Client: The target is an XRE family transcriptional regulator from Alphaproteobacteria.

Target sequence: MLLRDIERFLRQTDMPWTKFGRLAAQDPRFVADLRNGRVPRGDTAARVERFMQTYLTGAGENRHAV

Starting minibinder: SLEEEIEKYLAPYQKLMEKMLEMSLQGGDPDDDPELQQQMQQQQQQLEQFFEQNGIKDKDKYINKMMDEVLDKVLKKLSQ

Co-folded model of the target and the binder:
């Protein structure tokens, strides 16, 4: 489920959930709305999944750059 | 044309999203930059007003395409 993947991402990155919504979904309430039972559109869900994958790739490269 | 006007409003917003994502990946916090926050609010309001005034109902199509480009640019930059 998308929300479980998001919660894991937030733990891994320490990103505030409002910042996540702003960056991934262009909606700072996105995570709160999902937690309240909102079902995202499929294209929005795909965009958010791609954001998480891209972000984790970038975070991994920053760790190697140290 | 309508598509050219849409791009006029999308392009500034897209550049700000790219800057926000780059700042976050480089260890910065875009929420701590008040100039950037003000620009984001202004550009988002202008874009939403433009969509409403022109009766554009498929705005998610344009936002999705814009974010695909943002993610592609950032990923390409990180691969260099």
């Amino acid at each position: 489920m998308l929300l479980r993947d998001i919660e894991r991402f937030l733990r891994q990155t320490d990103m505030p959930w409002t910042k996540f919504g702003r960056l991934a979904a262009q909606d700072p309430r996105f995570v709160a709305d999902l937690r309240n039972g909102r079902v995202p559109r499929g294209d929005t869900a795909a965009r958010v999944e791609r954001f998480m994958q891209t972000y984790l790739t970038g975070a991994g490269e920053n760790r190697h750059a140290v | 044309s309508l598509e050219e006007e849409i791009e006029k409003y999308l392009a500034p917003y897209q550049k700000l999203m790219e800057k926000m994502l780059e700042m976050s990946l480089q260890g910065g916090d875009p929420d701590d930059d008040p100039e950037l926050q003000q620009q984001m609010q202004q550009q988002q309001q202008q874009l939403e007003q433009f969509f409403e005034q022109n009766g554009i109902k498929d705005k998610d199509k344009y936002i999705n395409k814009m974010m695909d480009e943002v993610l592609d640019k950032v990923l390409k930059k990180l691969s260099q």

Consultant: All structures and binding outcomes here are computed predictions, not measurements.

Client: Is the binder variant M20E+L25F predicted to bind more strongly than the start?

Consultant: Yes, it is predicted to, and it becomes the current lead. The start has no reliable pose. Now, on the binder's first helix, E20 forms a salt bridge with target R22 and touches target L23, while F25 rests against the target's F51, T54 and Y55. Charge pairing and aromatic packing could both contribute.

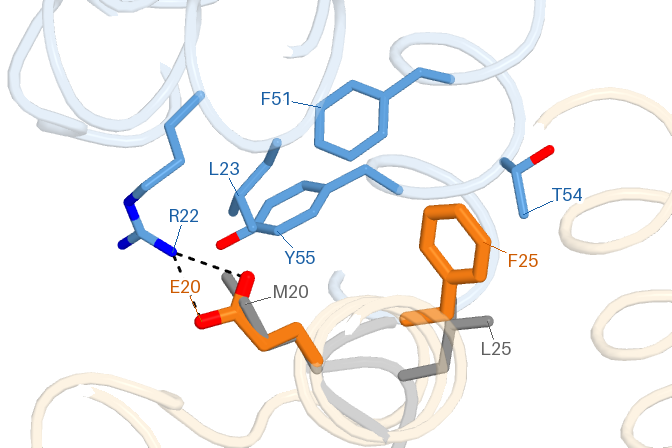
M20E+L25F near target R22, F51 and Y55, with old side chains in gray overlaid on the new pose, new ones orange and target residues blue. Here and below, any dashes link polar atoms that lie close in one sampled model; the text follows the consensus of the predictions, so the two can differ.

Client: What's F25Y+M67E likely to do to binding?

Consultant: It is expected to diminish it, leaving no dependable pose. F25Y adds a hydroxyl at the target's aromatic patch, and M67E puts a charge where methionine lay against target Q26 and R47. Either could spoil nonpolar packing.

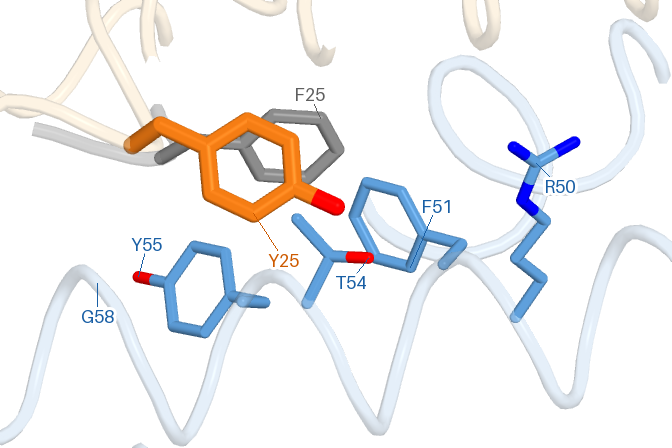
F25Y overlaid on the earlier pose, near target F51, T54 and Y55.

Client: Is the D68I variant a stronger or weaker binder than the current lead?

Consultant: Weaker in the prediction, and its placement is uncertain. Binder D68, on the third helix, has no stable target partner in the current lead, so the contacts don't explain the loss.

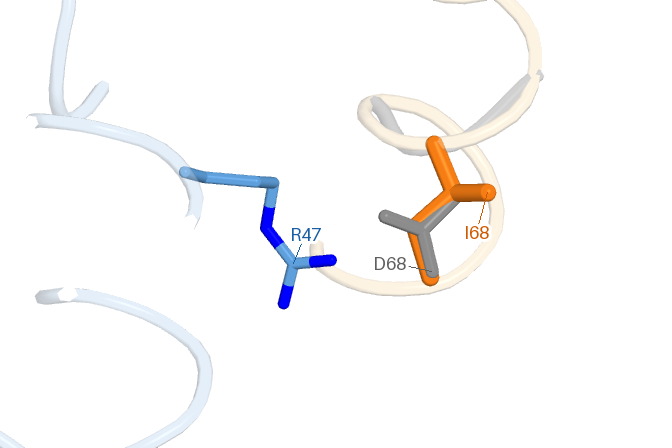
D68I overlaid on the earlier pose, near target R47.

Client: What is the expected effect of E20I?

Consultant: Essentially none is expected, so E20 stays. Isoleucine gives up the salt bridge to target R22 and only grazes L23, while binder N64 gains a hydrogen bond to target T44. The bridge seems dispensable here, or its loss is offset.

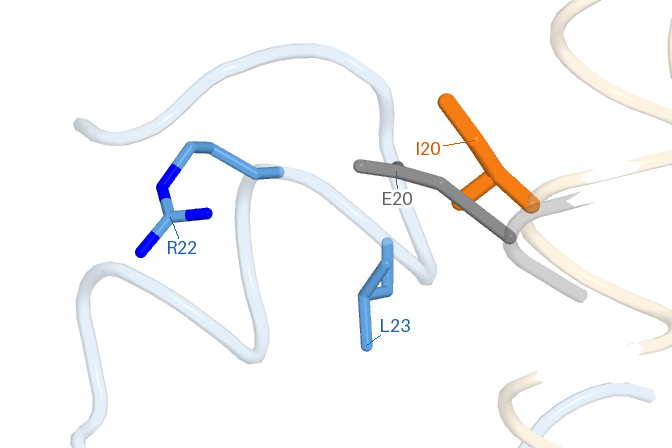
E20I beside target R22 and L23.

Client: Does binding rise after M17F?

Consultant: Yes, predicted binding rises sharply, making this the current lead. Methionine only brushed target L23 and Q26, whereas phenylalanine packs against both, probably filling the space better. Binder Y13 and M66 also gain contacts with target Q26, and binder M67 with target A25.

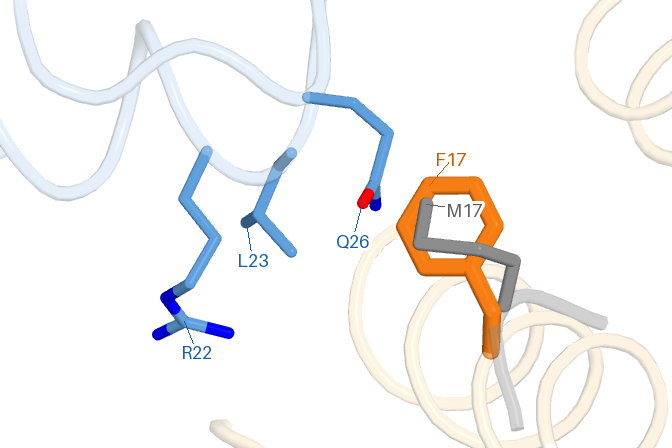
M17F beside target L23 and Q26.

Client: What is the net effect of F17Q+D29G+L75K?

Consultant: A large predicted loss, with a shifted pose. Glutamine keeps little of the ring's packing on target L23 and Q26, glycine removes the binder loop's salt bridge from position 29 to target K19, and lysine scarcely reaches target T54, where leucine packed. The blame can't be divided.

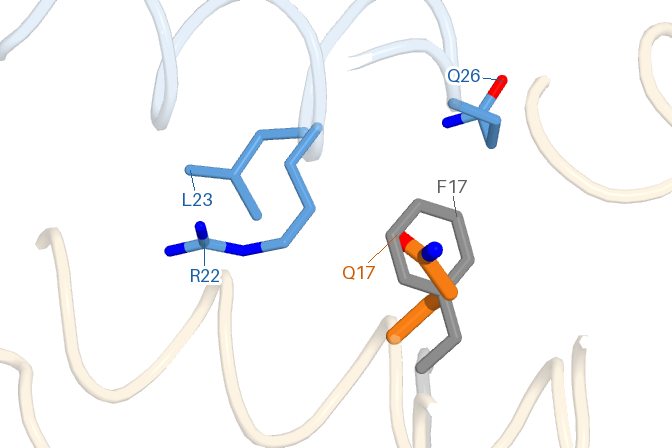
F17Q beside target R22, L23 and Q26.

Client: Is the E20Y+D31E variant predicted to bind more strongly?

Consultant: No, it is predicted to bind far more weakly, with no settled pose. Binder E20 paired with target R22, and binder loop residue D31 with target K19 and R22. Since position 20 tolerated isoleucine, tyrosine's bulk or the longer acid at 31 may be responsible.

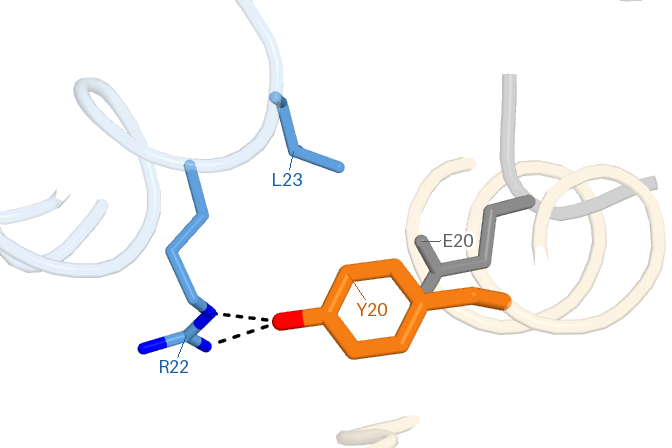
E20Y beside target R22 and L23.

Client: What's D72E+L75I likely to do?

Consultant: It is expected to enhance binding, and both edits carry forward. On the binder's third helix, I75 keeps leucine's contact with target T54 and adds R50, while E72 loses aspartate's salt bridge to that arginine. Binder N64 also settles against target R47. The added packing may outweigh the lost bridge.

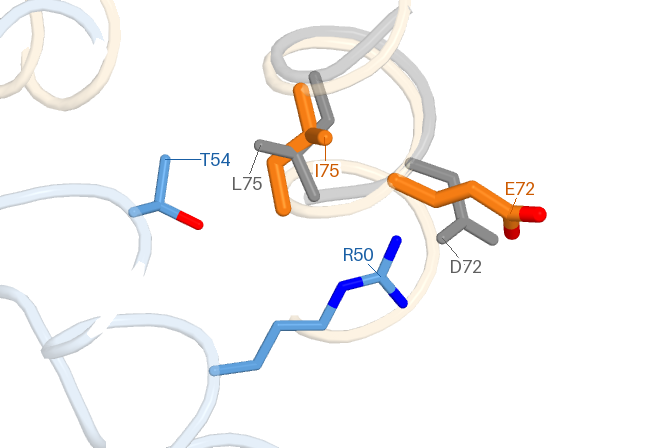
D72E+L75I beside target R50 and T54.

Client: Is the F17S+D29L variant stronger or weaker than the current lead?

Consultant: Much weaker as modelled, with no trustworthy pose. Serine is probably too small to replace the ring against target L23 and Q26, and leucine cannot form aspartate's salt bridge with target K19. Positions 17 and 29 again change together, so either could be the cause.

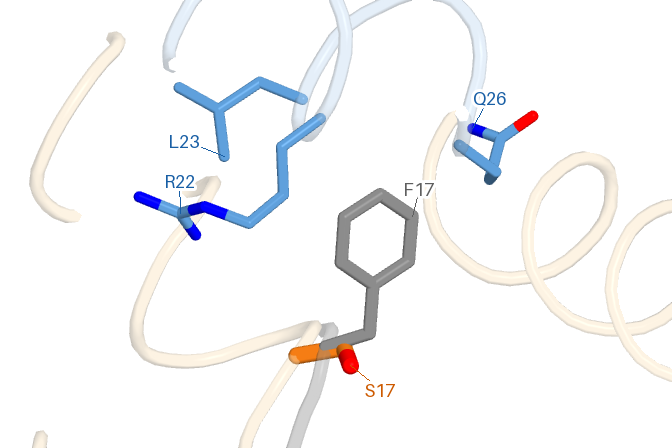
F17S beside target R22, L23 and Q26.

Client: What effect should I expect from S24V+N64D?

Consultant: About none is expected, and the pair isn't kept. Valine adds target L23 to serine's contact with Y55. Aspartate trades a hydrogen bond and packing with target R47 for salt bridges to R41 and R47. Binder L21 loses target F51, however, so the changes may cancel.

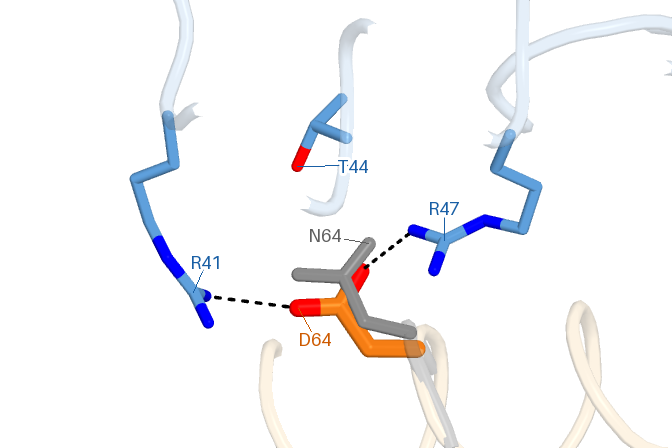
N64D beside target R41, T44 and R47.

Client: Does binding rise after Y13F+L21I+N64D?

Consultant: Yes, computed binding rises, and all three edits join the current lead. Binder F13 still lies against target Q26, without tyrosine's hydrogen bond. Binder I21 keeps target L23 but loses F51, and binder E20 slips off L23. Binder D64 replaces asparagine's contacts to target R47 with a salt bridge. That may help, but N64D brought no gain alongside S24V, so it can't take the credit alone.

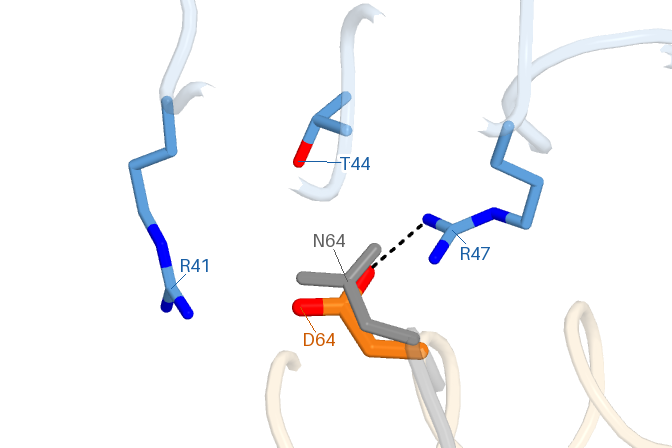
N64D near target R41, T44 and R47.

Client: What is the net effect of S24G+F25A+D31L?

Consultant: A heavy predicted loss, and the pose becomes unreliable. Glycine removes the side chain touching target Y55 and may loosen the helix. Alanine removes the ring lying against target F51, T54 and Y55, and leucine removes the charge that paired with target K19 and R22. Any of these could matter.

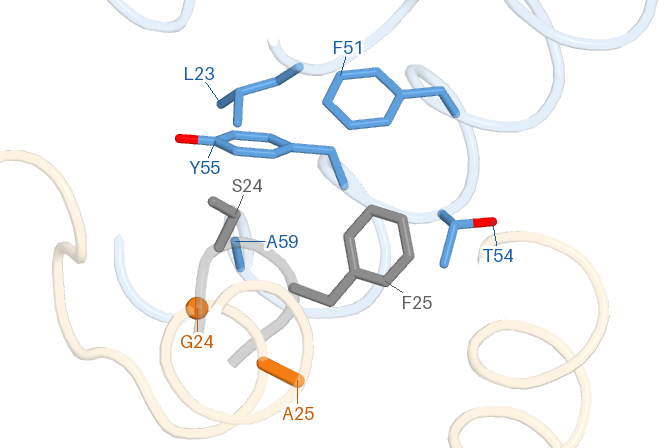
S24G+F25A overlaid on the earlier pose, near target F51, T54 and Y55.

Client: Is the D31Q+I75E variant predicted to bind more strongly?

Consultant: No, its predicted binding is far weaker, with no clear placement. Neutral glutamine cannot keep the salt bridges to target K19 and R22. Glutamate puts a charge where isoleucine rested on target R50 and T54, a spot that may prefer nonpolar contact despite the arginine. This trial doesn't separate the two.

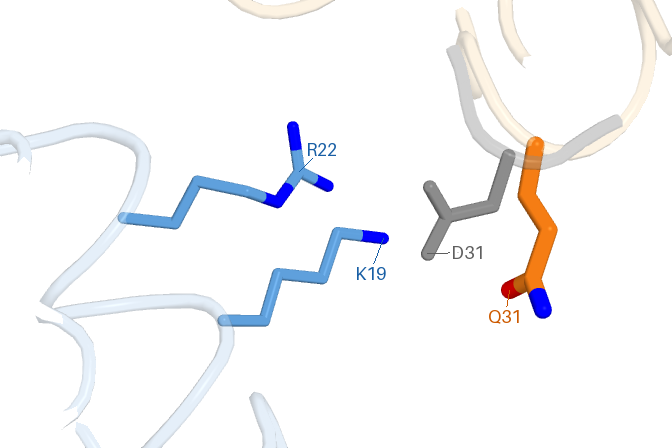
D31Q overlaid on the earlier pose, near target K19 and R22.

Client: What's F17W+S24V likely to do?

Consultant: It is expected to diminish binding. Tryptophan keeps target Q26 but trades L23 for R22, while valine again adds target L23 to Y55. Binder F13, I21 and M67 lose contacts with target Q26, L23 and A25 respectively, although binder E20 gains target L23 and binder D64 gains target T44. S24V was tolerated alongside N64D, so the larger ring is the likelier culprit.

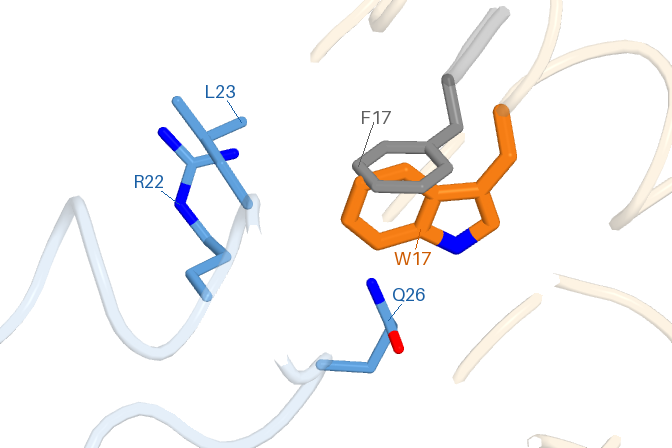
F17W beside target R22, L23 and Q26.

Client: Is the I63W+D68E+L71I variant stronger or weaker than the current lead?

Consultant: Far weaker in the prediction, with an uncertain pose. In the current lead, binder I63 touches target Q26, D68 now forms a salt bridge with target R47, and L71 lies against target R50. The edits keep each side chain's broad chemistry but alter its size or branching, suggesting that shape matters along this helix.

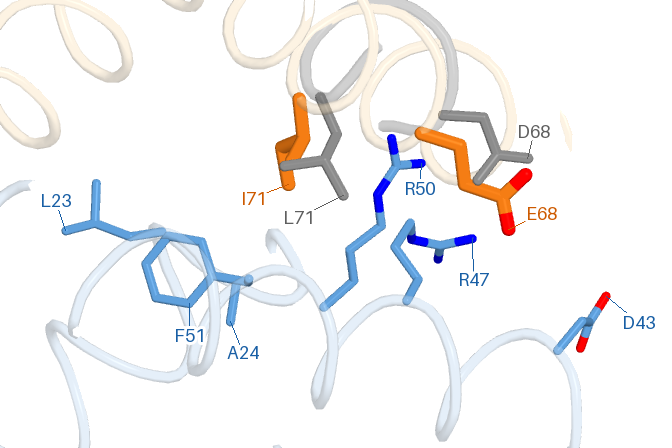
D68E+L71I overlaid on the earlier pose, near target R47, R50 and F51.

Client: What is the expected effect of S24V+M40V+M67A?

Consultant: Binding is expected to drop steeply. Binder position 24 still touches target Y55, and position 40, on the second helix, has no lasting target contact before or after. Binder M67 spans target A24, A25, Q26 and R47, whereas alanine reaches only R47. That lost packing is the likeliest cause, though M40V could affect the binder's fold.

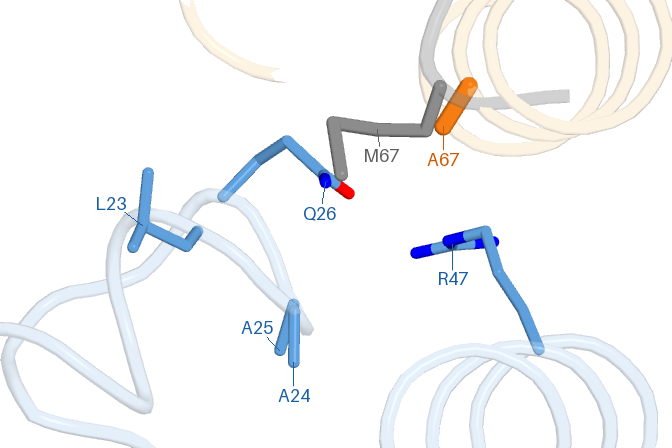
M67A beside target A24, A25, Q26 and R47.

Client: Does binding rise after F13V+E20K+L71R?

Consultant: No, predicted binding falls a long way, and no convincing pose remains. Valine shrinks the side chain that met target Q26. Lysine reverses the charge paired with target R22, and arginine replaces the leucine against target R50. Repulsion between positive charges is plausible, but no edit is isolated.

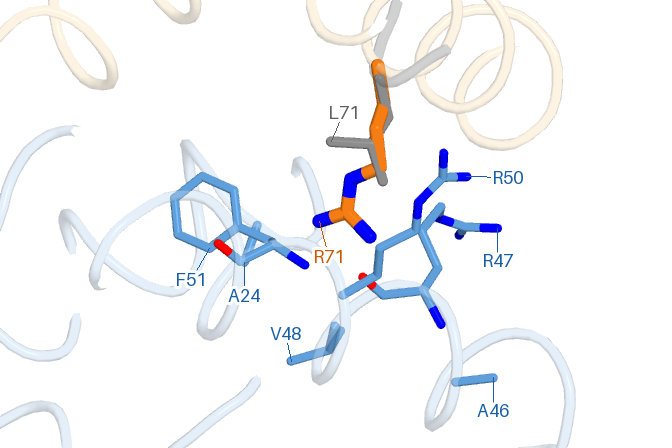
L71R overlaid on the earlier pose, near target R47, R50 and F51.

Client: Which design comes out best overall?

Consultant: The one carrying Y13F+M17F+M20E+L21I+L25F+N64D+D72E+L75I. It is predicted to bind far better than the start, with a confidently modelled interface.

Final sequence: SLEEEIEKYLAPFQKLFEKEIEMSFQGGDPDDDPELQQQMQQQQQQLEQFFEQNGIKDKDKYIDKMMDEVLEKVIKKLSQ

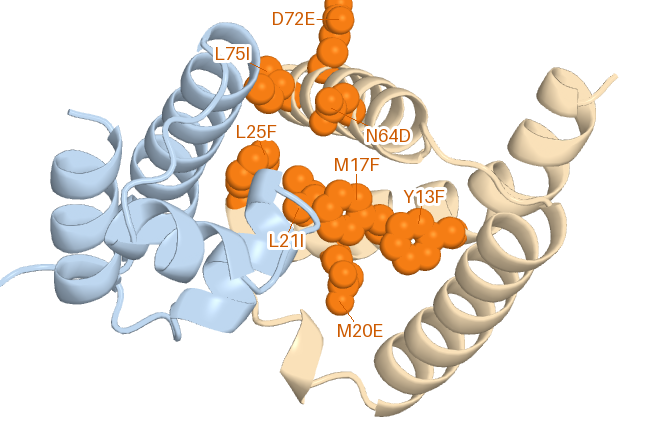
The whole final complex, with the target pale blue, the binder pale orange and side chains that differ from the start as orange spheres.

Client: What does this target want from a binder?

Consultant: The predictions favor two helices with well-fitted nonpolar side chains, flanked by acids. On the binder's first helix, the clearest case is phenylalanine at 17 against target L23 and Q26, supported by binder F13 and I21, while F25 covers target F51, T54 and Y55. On the third helix, M67 spans target A24 to Q26 and R47, I63 meets target Q26, and L71 and I75 lie along target R50.

The acids face the target's positive charges: binder D29 and D31 at target K19, binder D31 and the more replaceable E20 at target R22, and binder D64 and D68 at target R47.

The predictions disfavor shrinking binder 17, 25 or 67, oversized rings, removing the acids at 29, 31 or 68, and putting charges at 67, 71 or 75. Most of those warnings come from combined edits, so they are less certain for any single position.